# Side-chain changes in a minibinder against a bacterial DUF6883 domain-containing protein

A tyrosine on a strand of the target, a bacterial DUF6883 domain-containing protein, offered its aromatic ring to the binder at a site that mixed nonpolar side chains with lysines and arginines. The binder was a helical minibinder of 78 residues. All structures and binding changes described here were computed, and none was measured.

Target sequence: MNRLPNAYLAVVDESKVNAYLLSESHPAGRAKAAFFRRHGFRVAAWEVLRDALIVHGRTADVVSTIETPFGTKYILEGTLAAPDGRSPRLRTVWFVTTGETSLRLVTAYPAVGGEK

Starting binder sequence: DADDLREQLRAMRELYEYVRARSSSESKRERIVFSDKRRLYARTRSALARGASKREYEKLLDEIYKVQAELEELLEEQ

Structure prediction before any mutation:
């Protein structure tokens, strides 16, 4: 198993969840909001999605690592525990700036072909 | 399925327009991502018009999600 380094320091900002991943009004994010809402995630309980993404960051496999002069990008793939009782496969993208240890969530999207 | 693919194709175009409107320069990375978006958009429209296999639709959808992620990474830099 290839895990996210320093996963216990992973951070998911409230604005990433409320203003983007679950926002039906944000022009850049509303299709993703539709996905998460279909699985039972809601803005009123945004912490449920935050916590599910942190668990994903701690348990999913690292499928790509991209090092740059500014930091390291990690792409993970694994199941997302969802309120609808399903476990869709999800990819998450995390970044840690060079010289820092905390990782922040950049984005998340469904892993295609994972649940058929 | 074709409906999911159409939805995500539209979302990719909307995200591209959002990112482009906020771009003050055209870096090499931005040019690569925008070029990938254009090619994928054309390939997906062609597949939807002629009809394609479930496997091809799934491959296109996966590629769309990846391009969306690249566009979102560009937003993080601004």
């Amino acid at each position: 198993m290839n895990r996210l380094p320093n996963a216990y320091l992973a951070v998911v900002d409230e604005s990433k969840v409320n203003a983007y991943l679950l926002s039906e009004s944000h022009p850049a994010g509303r299709a993703k909001a539709a996905f998460f809402r279909r699985h039972g995630f809601r803005v009123a309980a945004w912490e449920v999605l935050r916590d599910a993404l942190i668990v994903h960051g701690r348990t999913a496999d690292v499928v790509s690592t991209i090092e740059t002069p500014f930091g390291t990008k990690y792409i993970l793939e694994g199941t997302l525990a969802a309120p609808d009782g399903r476990s869709p496969r999800l990819r998450t993208v995390w970044f840690v700036t060079t010289g820092e240890t905390s990782l922040r969530l950049v984005t998340a999207y469904p892993a295609v072909g994972g649940e058929k | 399925d074709a409906d999911d693919l159409r939805e995500q194709l539209r979302a990719m175009r909307e995200l591209y327009e959002y990112v482009r409107a906020r771009s003050s320069s055209e870096s090499k990375r931005e040019r690569i991502v925008f070029s990938d978006k254009r090619r994928l958009y054309a390939r997906t429209r062609s597949a939807l018009a002629r009809g394609a296999s479930k496997r091809e639709y799934e491959k296109l959808l996966d590629e769309i999600y990846k391009v969306q992620a690249e566009l979102e990474e560009l937003l993080e830099e601004q």

That tyrosine, target Tyr109, lay against Tyr65 and Ala69 of the binder's third helix, while the first helix met the target around Pro27 and Ala28. Each candidate was made from, and compared with, the baseline, meaning the best design up to that point.

## p.Glu72Met

On a first prediction, p.Glu72Met seemed to hurt binding severely. On the binder's third helix, Glu72 had packed against and hydrogen-bonded to target Tyr20 and Thr107, and formed a salt bridge with target Lys32. Methionine kept only the packing on Tyr20. Contacts elsewhere shifted too, but the likeliest cause was the loss of a carboxylate suited to both hydroxyl groups and a positive charge. The mutation was discarded.

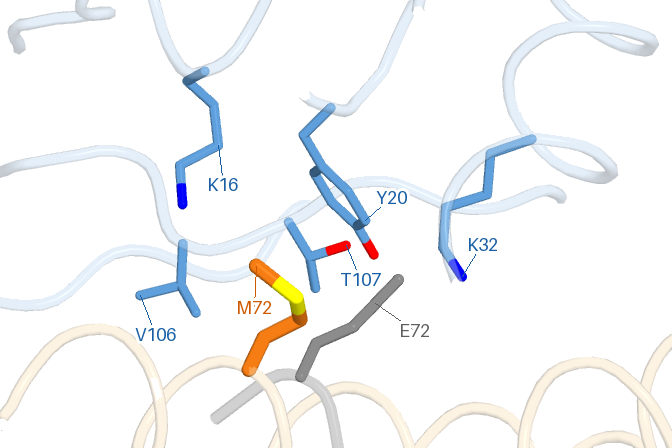
Binder p.Glu72Met, with the old side chain in gray, the new one in orange, and target residues including Tyr20, Lys32 and Thr107 in blue. Throughout, dashed lines are the polar contacts of just the one model drawn; the text goes by what most predictions agree on, which may be fewer bonds.

## p.Glu58Met

Assuming the binder acquired p.Glu58Met, the complex was predicted to be about as stable as before. Glutamate and methionine at this third-helix position both rested against target Val112, which suggested that the contact did not need a negative charge. The baseline kept Glu58.

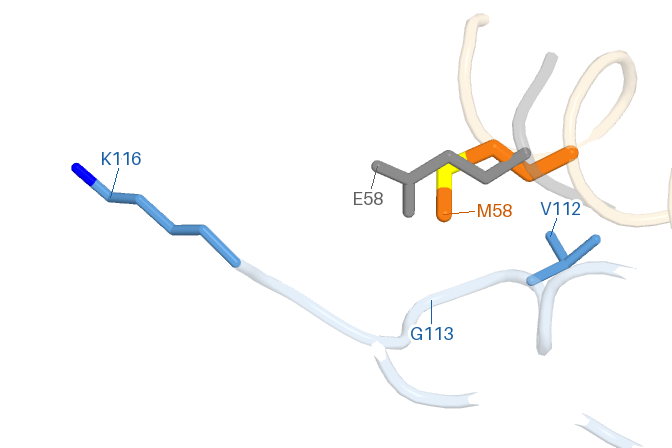
Binder p.Glu58Met with target Val112, Gly113 and Lys116.

## p.Tyr18Lys and p.Lys54Tyr

With p.Tyr18Lys and p.Lys54Tyr, the binder was expected to bind far less tightly. Tyr18 on its first helix had covered target His26, Pro27 and Ala28, whereas Lys54 on its third had no consistent partner. The candidate could not be placed reliably on the target and was dropped. Losing the ring at position 18 was a plausible cause, although neither mutation was tested alone.

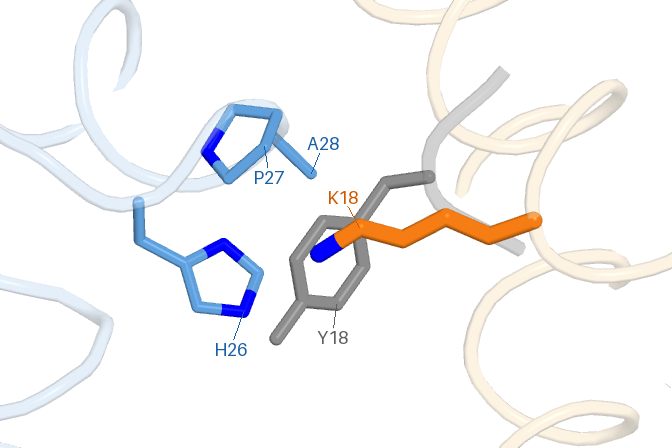
Binder p.Tyr18Lys with target His26, Pro27 and Ala28.

## p.Gln8Ile and p.Tyr65Leu

In models of the complex, the candidate carrying p.Gln8Ile and p.Tyr65Leu bound much less favorably than the baseline. Binder Gln8, on the first helix, had only grazed target Ala31, but binder Tyr65 had nestled against target Tyr109, Pro110 and Val112. That made the smaller, nonaromatic leucine the stronger suspect, though no dependable arrangement emerged to confirm it. Neither mutation was kept.

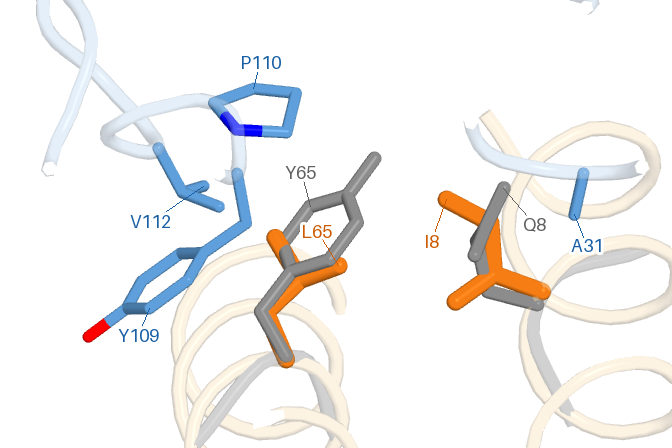
Binder p.Gln8Ile and p.Tyr65Leu, laid onto the earlier design's pose, with target Ala31, Tyr109, Pro110 and Val112.

## p.Tyr65Ser

At first pass, p.Tyr65Ser appeared to weaken predicted binding greatly. Serine was probably too small and polar to replace a ring spanning target Tyr109, Pro110 and Val112, and the binder's position became uncertain. This single mutation showed that position 65 mattered in itself, and the tyrosine stayed.

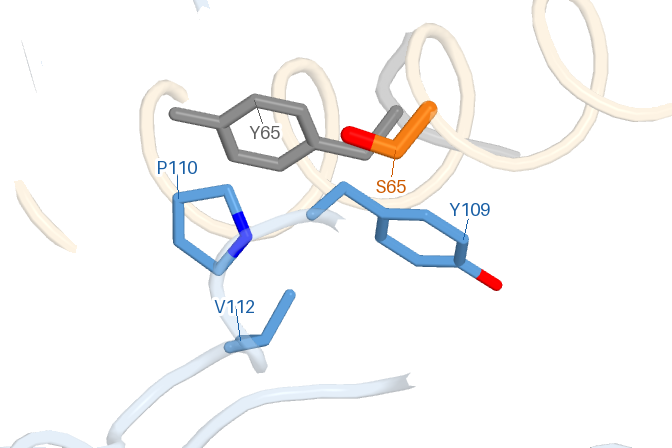
Binder p.Tyr65Ser with target Tyr109, Pro110 and Val112.

## p.Ile64Val

Once the binder acquired p.Ile64Val, the modelled complex was about as stable as before. Neither side chain at this third-helix position steadily touched the target. Among the shifts nearby, binder Asp62 gained a salt bridge to target Arg91 and binder Ala69 lost its packing on target Tyr109. The mutation was not adopted.

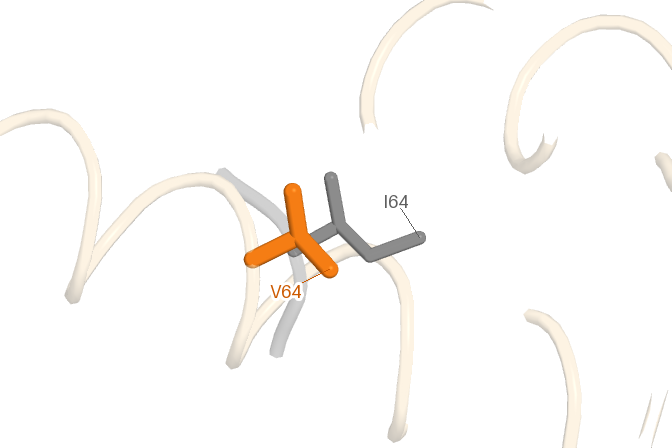
Binder p.Ile64Val, with no target residue close enough to be drawn.

## p.Tyr18Trp and p.Glu77Thr

With p.Tyr18Trp and p.Glu77Thr, the binder was expected to bind more tightly. Trp18 leaned on target His26 alone, where tyrosine had also reached Pro27 and Ala28. At the end of the third helix, Thr77 packed against target Phe95, whereas glutamate had made no lasting contact.

The first helix also changed partners. Binder Glu7 replaced Glu14 in the salt bridge to target Arg30 and touched target Ala31, and binder Arg10 hydrogen-bonded to the backbone of target Pro27. The gain could not be assigned to either mutation, and both entered the new baseline.

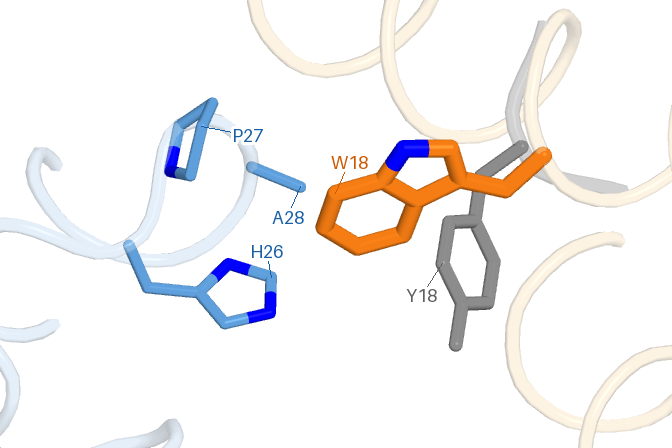
Binder p.Tyr18Trp, with the old binder laid onto the new pose, beside target His26, Pro27 and Ala28.

## p.Gln8Gly and p.Ala11Arg

In the computed complex, the candidate with p.Gln8Gly and p.Ala11Arg bound far less favorably than the baseline. On the first helix, Gln8 had brushed target Ala31 and Lys32, and Ala11 had sat against target Ala28. Arginine may have crowded that close approach, or glycine may have loosened the helix. The candidate had no well-defined binding mode and was set aside.

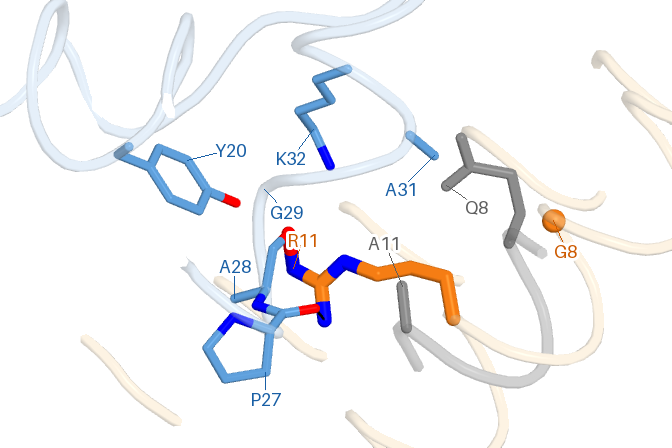
Binder p.Gln8Gly and p.Ala11Arg with target residues including Pro27, Ala28, Ala31 and Lys32.

## p.Glu70Ser

A quick prediction for p.Glu70Ser suggested a large loss of binding. Glu70, on the third helix, had formed a salt bridge with target Lys73, and the short, neutral serine found no partner. The first helix also lost contacts with target Pro27, Ala28 and Arg30. New polar contacts with target Arg91 and Lys32 apparently did not compensate, and Glu70 was retained.

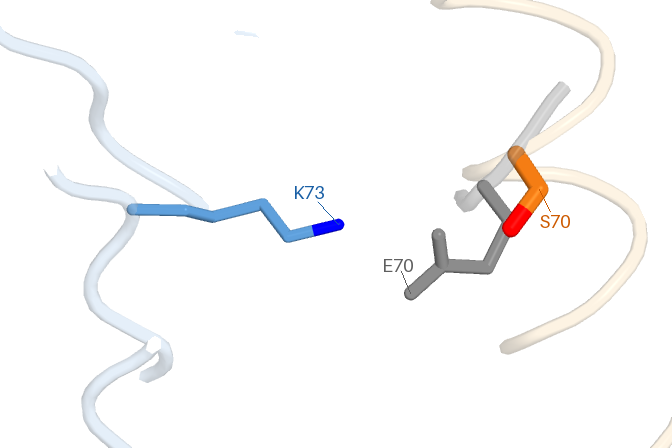
Binder p.Glu70Ser with target Lys73.

## p.Tyr65Trp

Assuming the binder took on p.Tyr65Trp, the complex was predicted to be much less stable. Tryptophan still met target Tyr109 and Pro110 but exchanged Val112 for Lys32, and binder Arg10 lost its hydrogen bond to target Pro27. Taken with the serine and leucine candidates, this implied that the site favored the particular size and shape of tyrosine, which remained in the baseline.

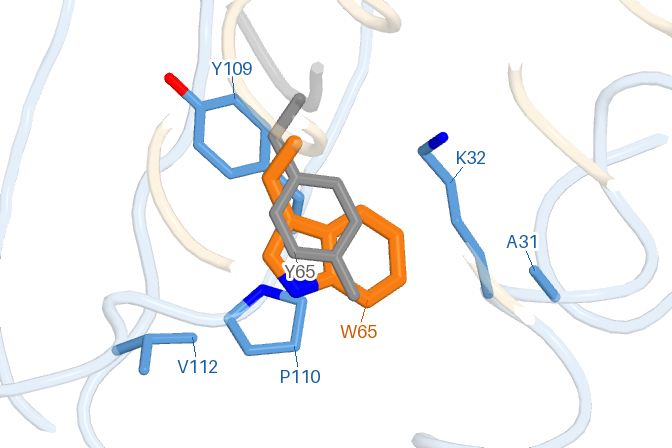
Binder p.Tyr65Trp with target residues including Lys32, Tyr109, Pro110 and Val112.

## p.Arg10Asn and p.Glu58Lys

With p.Arg10Asn and p.Glu58Lys, much weaker binding was expected. Binder Asn10 lost arginine's hydrogen bond to target Pro27, and binder Glu7 lost its salt bridge to target Arg30. Binder Lys58 merely skimmed target Val112 and Gly113, where glutamate had packed on Val112. Removing the positive charge of Arg10 from beside target Arg30 evidently did not offset these losses. Either mutation could have been responsible, and both were dropped.

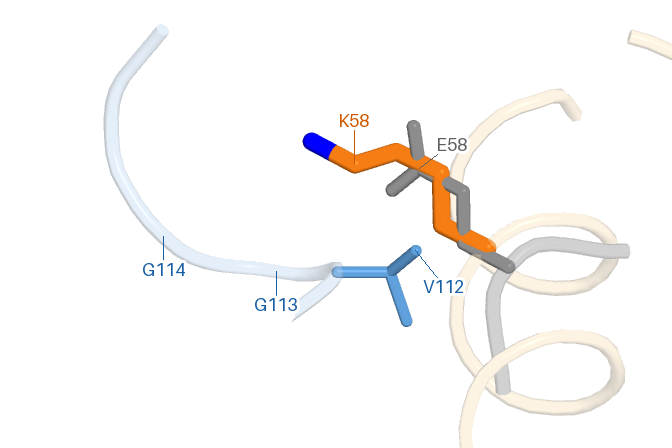
Binder p.Glu58Lys with target Val112, Gly113 and Gly114.

## p.Ala11Pro and p.Glu72Asp

As modelled, the candidate carrying p.Ala11Pro and p.Glu72Asp bound far less favorably than the baseline. Proline could have distorted the first helix where it met target Ala28. Aspartate kept the charge of Glu72 but may have been too short to engage target Tyr20, Lys32 and Thr107. Without a trustworthy placement, neither explanation could be checked, and the baseline stood.

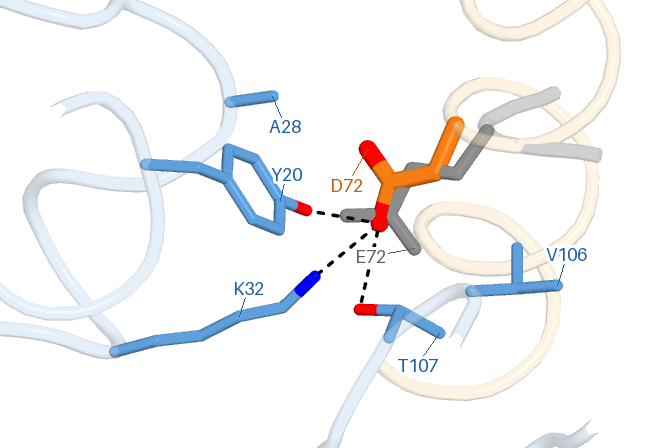
Binder p.Glu72Asp with target residues including Tyr20, Lys32 and Thr107.

## p.Glu73Phe

At first pass, p.Glu73Phe seemed to help predicted binding. Glu73, on the third helix, had both packed against target Lys73 and paired with its charge. Phenylalanine gave up the salt bridge, kept the packing and extended it to target Phe95 and Val106. Binder Glu76 also reached Val106, and binder Asp62 paired with target Arg91.

Covering this nonpolar patch probably outweighed the lost ion pair, particularly as binder Glu70 still supplied a countercharge for Lys73. The mutation joined the baseline.

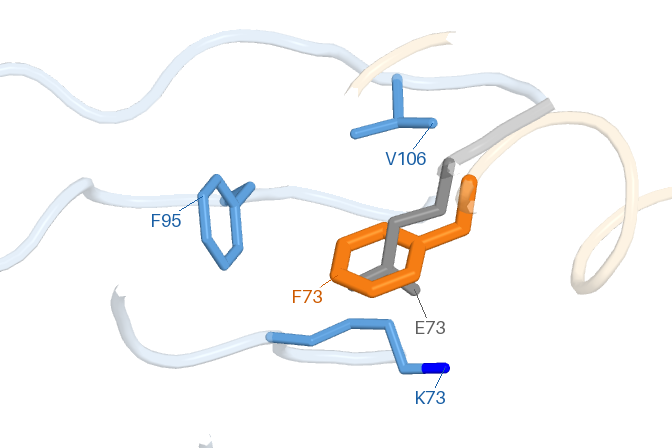
Binder p.Glu73Phe with target Lys73, Phe95 and Val106.

## p.Ser46Asp

After the binder acquired p.Ser46Asp, the computed stability of the complex was essentially unchanged. This second-helix position made no regular contact with the target before or after, so the added charge presumably had nothing there to pair with. Ser46 was kept.

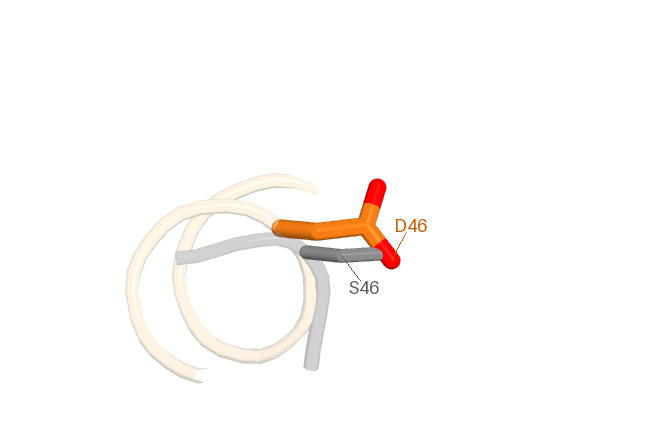
Binder p.Ser46Asp, with no target residue near enough to show.

## p.Ala69Trp and p.Glu70Asp

With p.Ala69Trp and p.Glu70Asp, the binder was expected to hold the target far less tightly. Ala69 had fitted against target Tyr109, where tryptophan may have lacked room, and shortening Glu70 may have strained its salt bridge with target Lys73. The candidate's orientation was unresolved, the effects could not be separated, and neither mutation was carried forward.

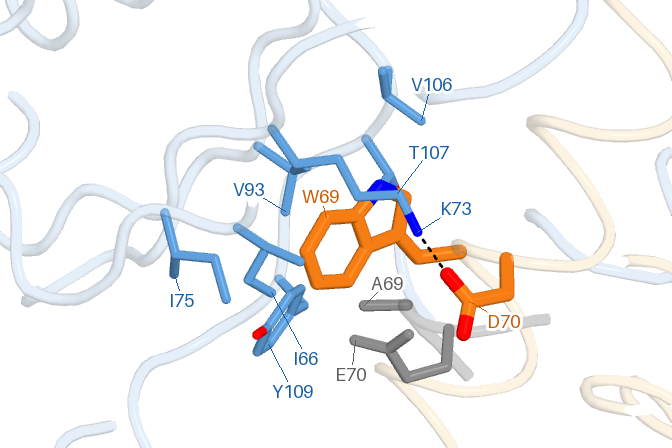
Binder p.Ala69Trp and p.Glu70Asp with target residues including Lys73, Val93, Thr107 and Tyr109.

## p.Lys28Arg

In models of the complex, the p.Lys28Arg candidate bound about as favorably as the baseline. The exchange preserved a positive charge on the second helix, and neither residue consistently engaged the target. It was not retained.

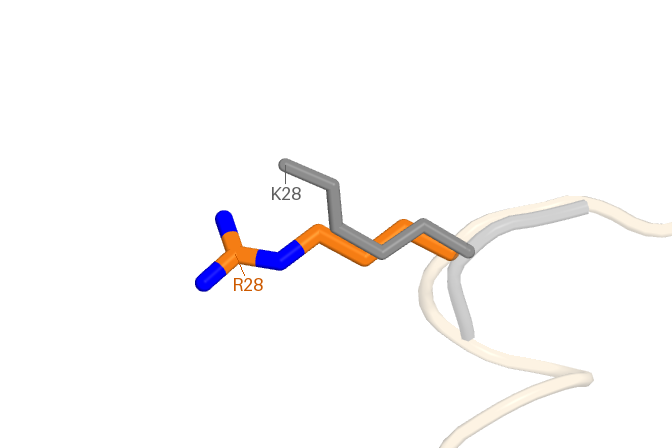
Binder p.Lys28Arg, with no target residue within drawing distance.

## p.Arg45Lys

A quick prediction for p.Arg45Lys suggested that it was binding-neutral. This second-helix exchange likewise conserved charge at a position without a steady target partner, and the baseline was unchanged.

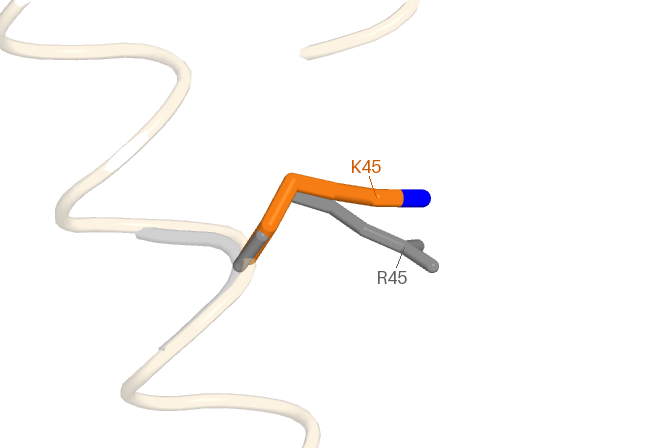
Binder p.Arg45Lys, with no target residue close enough to appear.

## The resulting design: p.Tyr18Trp, p.Glu73Phe and p.Glu77Thr

The best design overall carried these three mutations. It was predicted to bind far better than the starting binder, with a confidently modelled interface.

Final binder sequence: DADDLREQLRAMRELYEWVRARSSSESKRERIVFSDKRRLYARTRSALARGASKREYEKLLDEIYKVQAELEFLLETQ

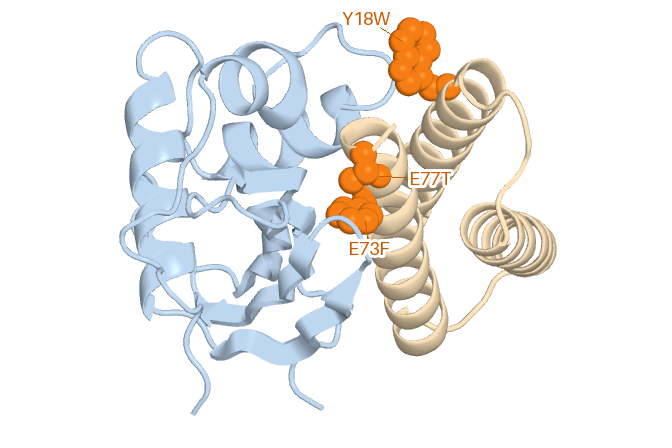
The whole final complex, with the target in pale blue, the binder in pale orange, and the side chains from p.Tyr18Trp, p.Glu73Phe and p.Glu77Thr as orange spheres.

The predictions favored a third helix that combined fitted aromatic rings with glutamates. Binder Tyr65 suited target Tyr109, Pro110 and Val112, and binder Phe73 suited target Phe95 and Val106. Glutamate was favored at binder position 72, facing target Tyr20, Lys32 and Thr107, and at position 70, facing target Lys73. Paired mutations gave less certain support for an aromatic residue at binder position 18, threonine at 77, arginine at 10 and alanine at 11 and 69. The substitutions tried at 28, 45, 46 and 64, and methionine at 58, made little difference.

The predictions argued against shrinking or enlarging binder Tyr65 and against removing the carboxylate of Glu70 or Glu72. More tentatively, they disfavored shortening those glutamates, placing bulky residues at 11 or 69, introducing lysine at 18 or 58, and putting glycine or proline into the first helix.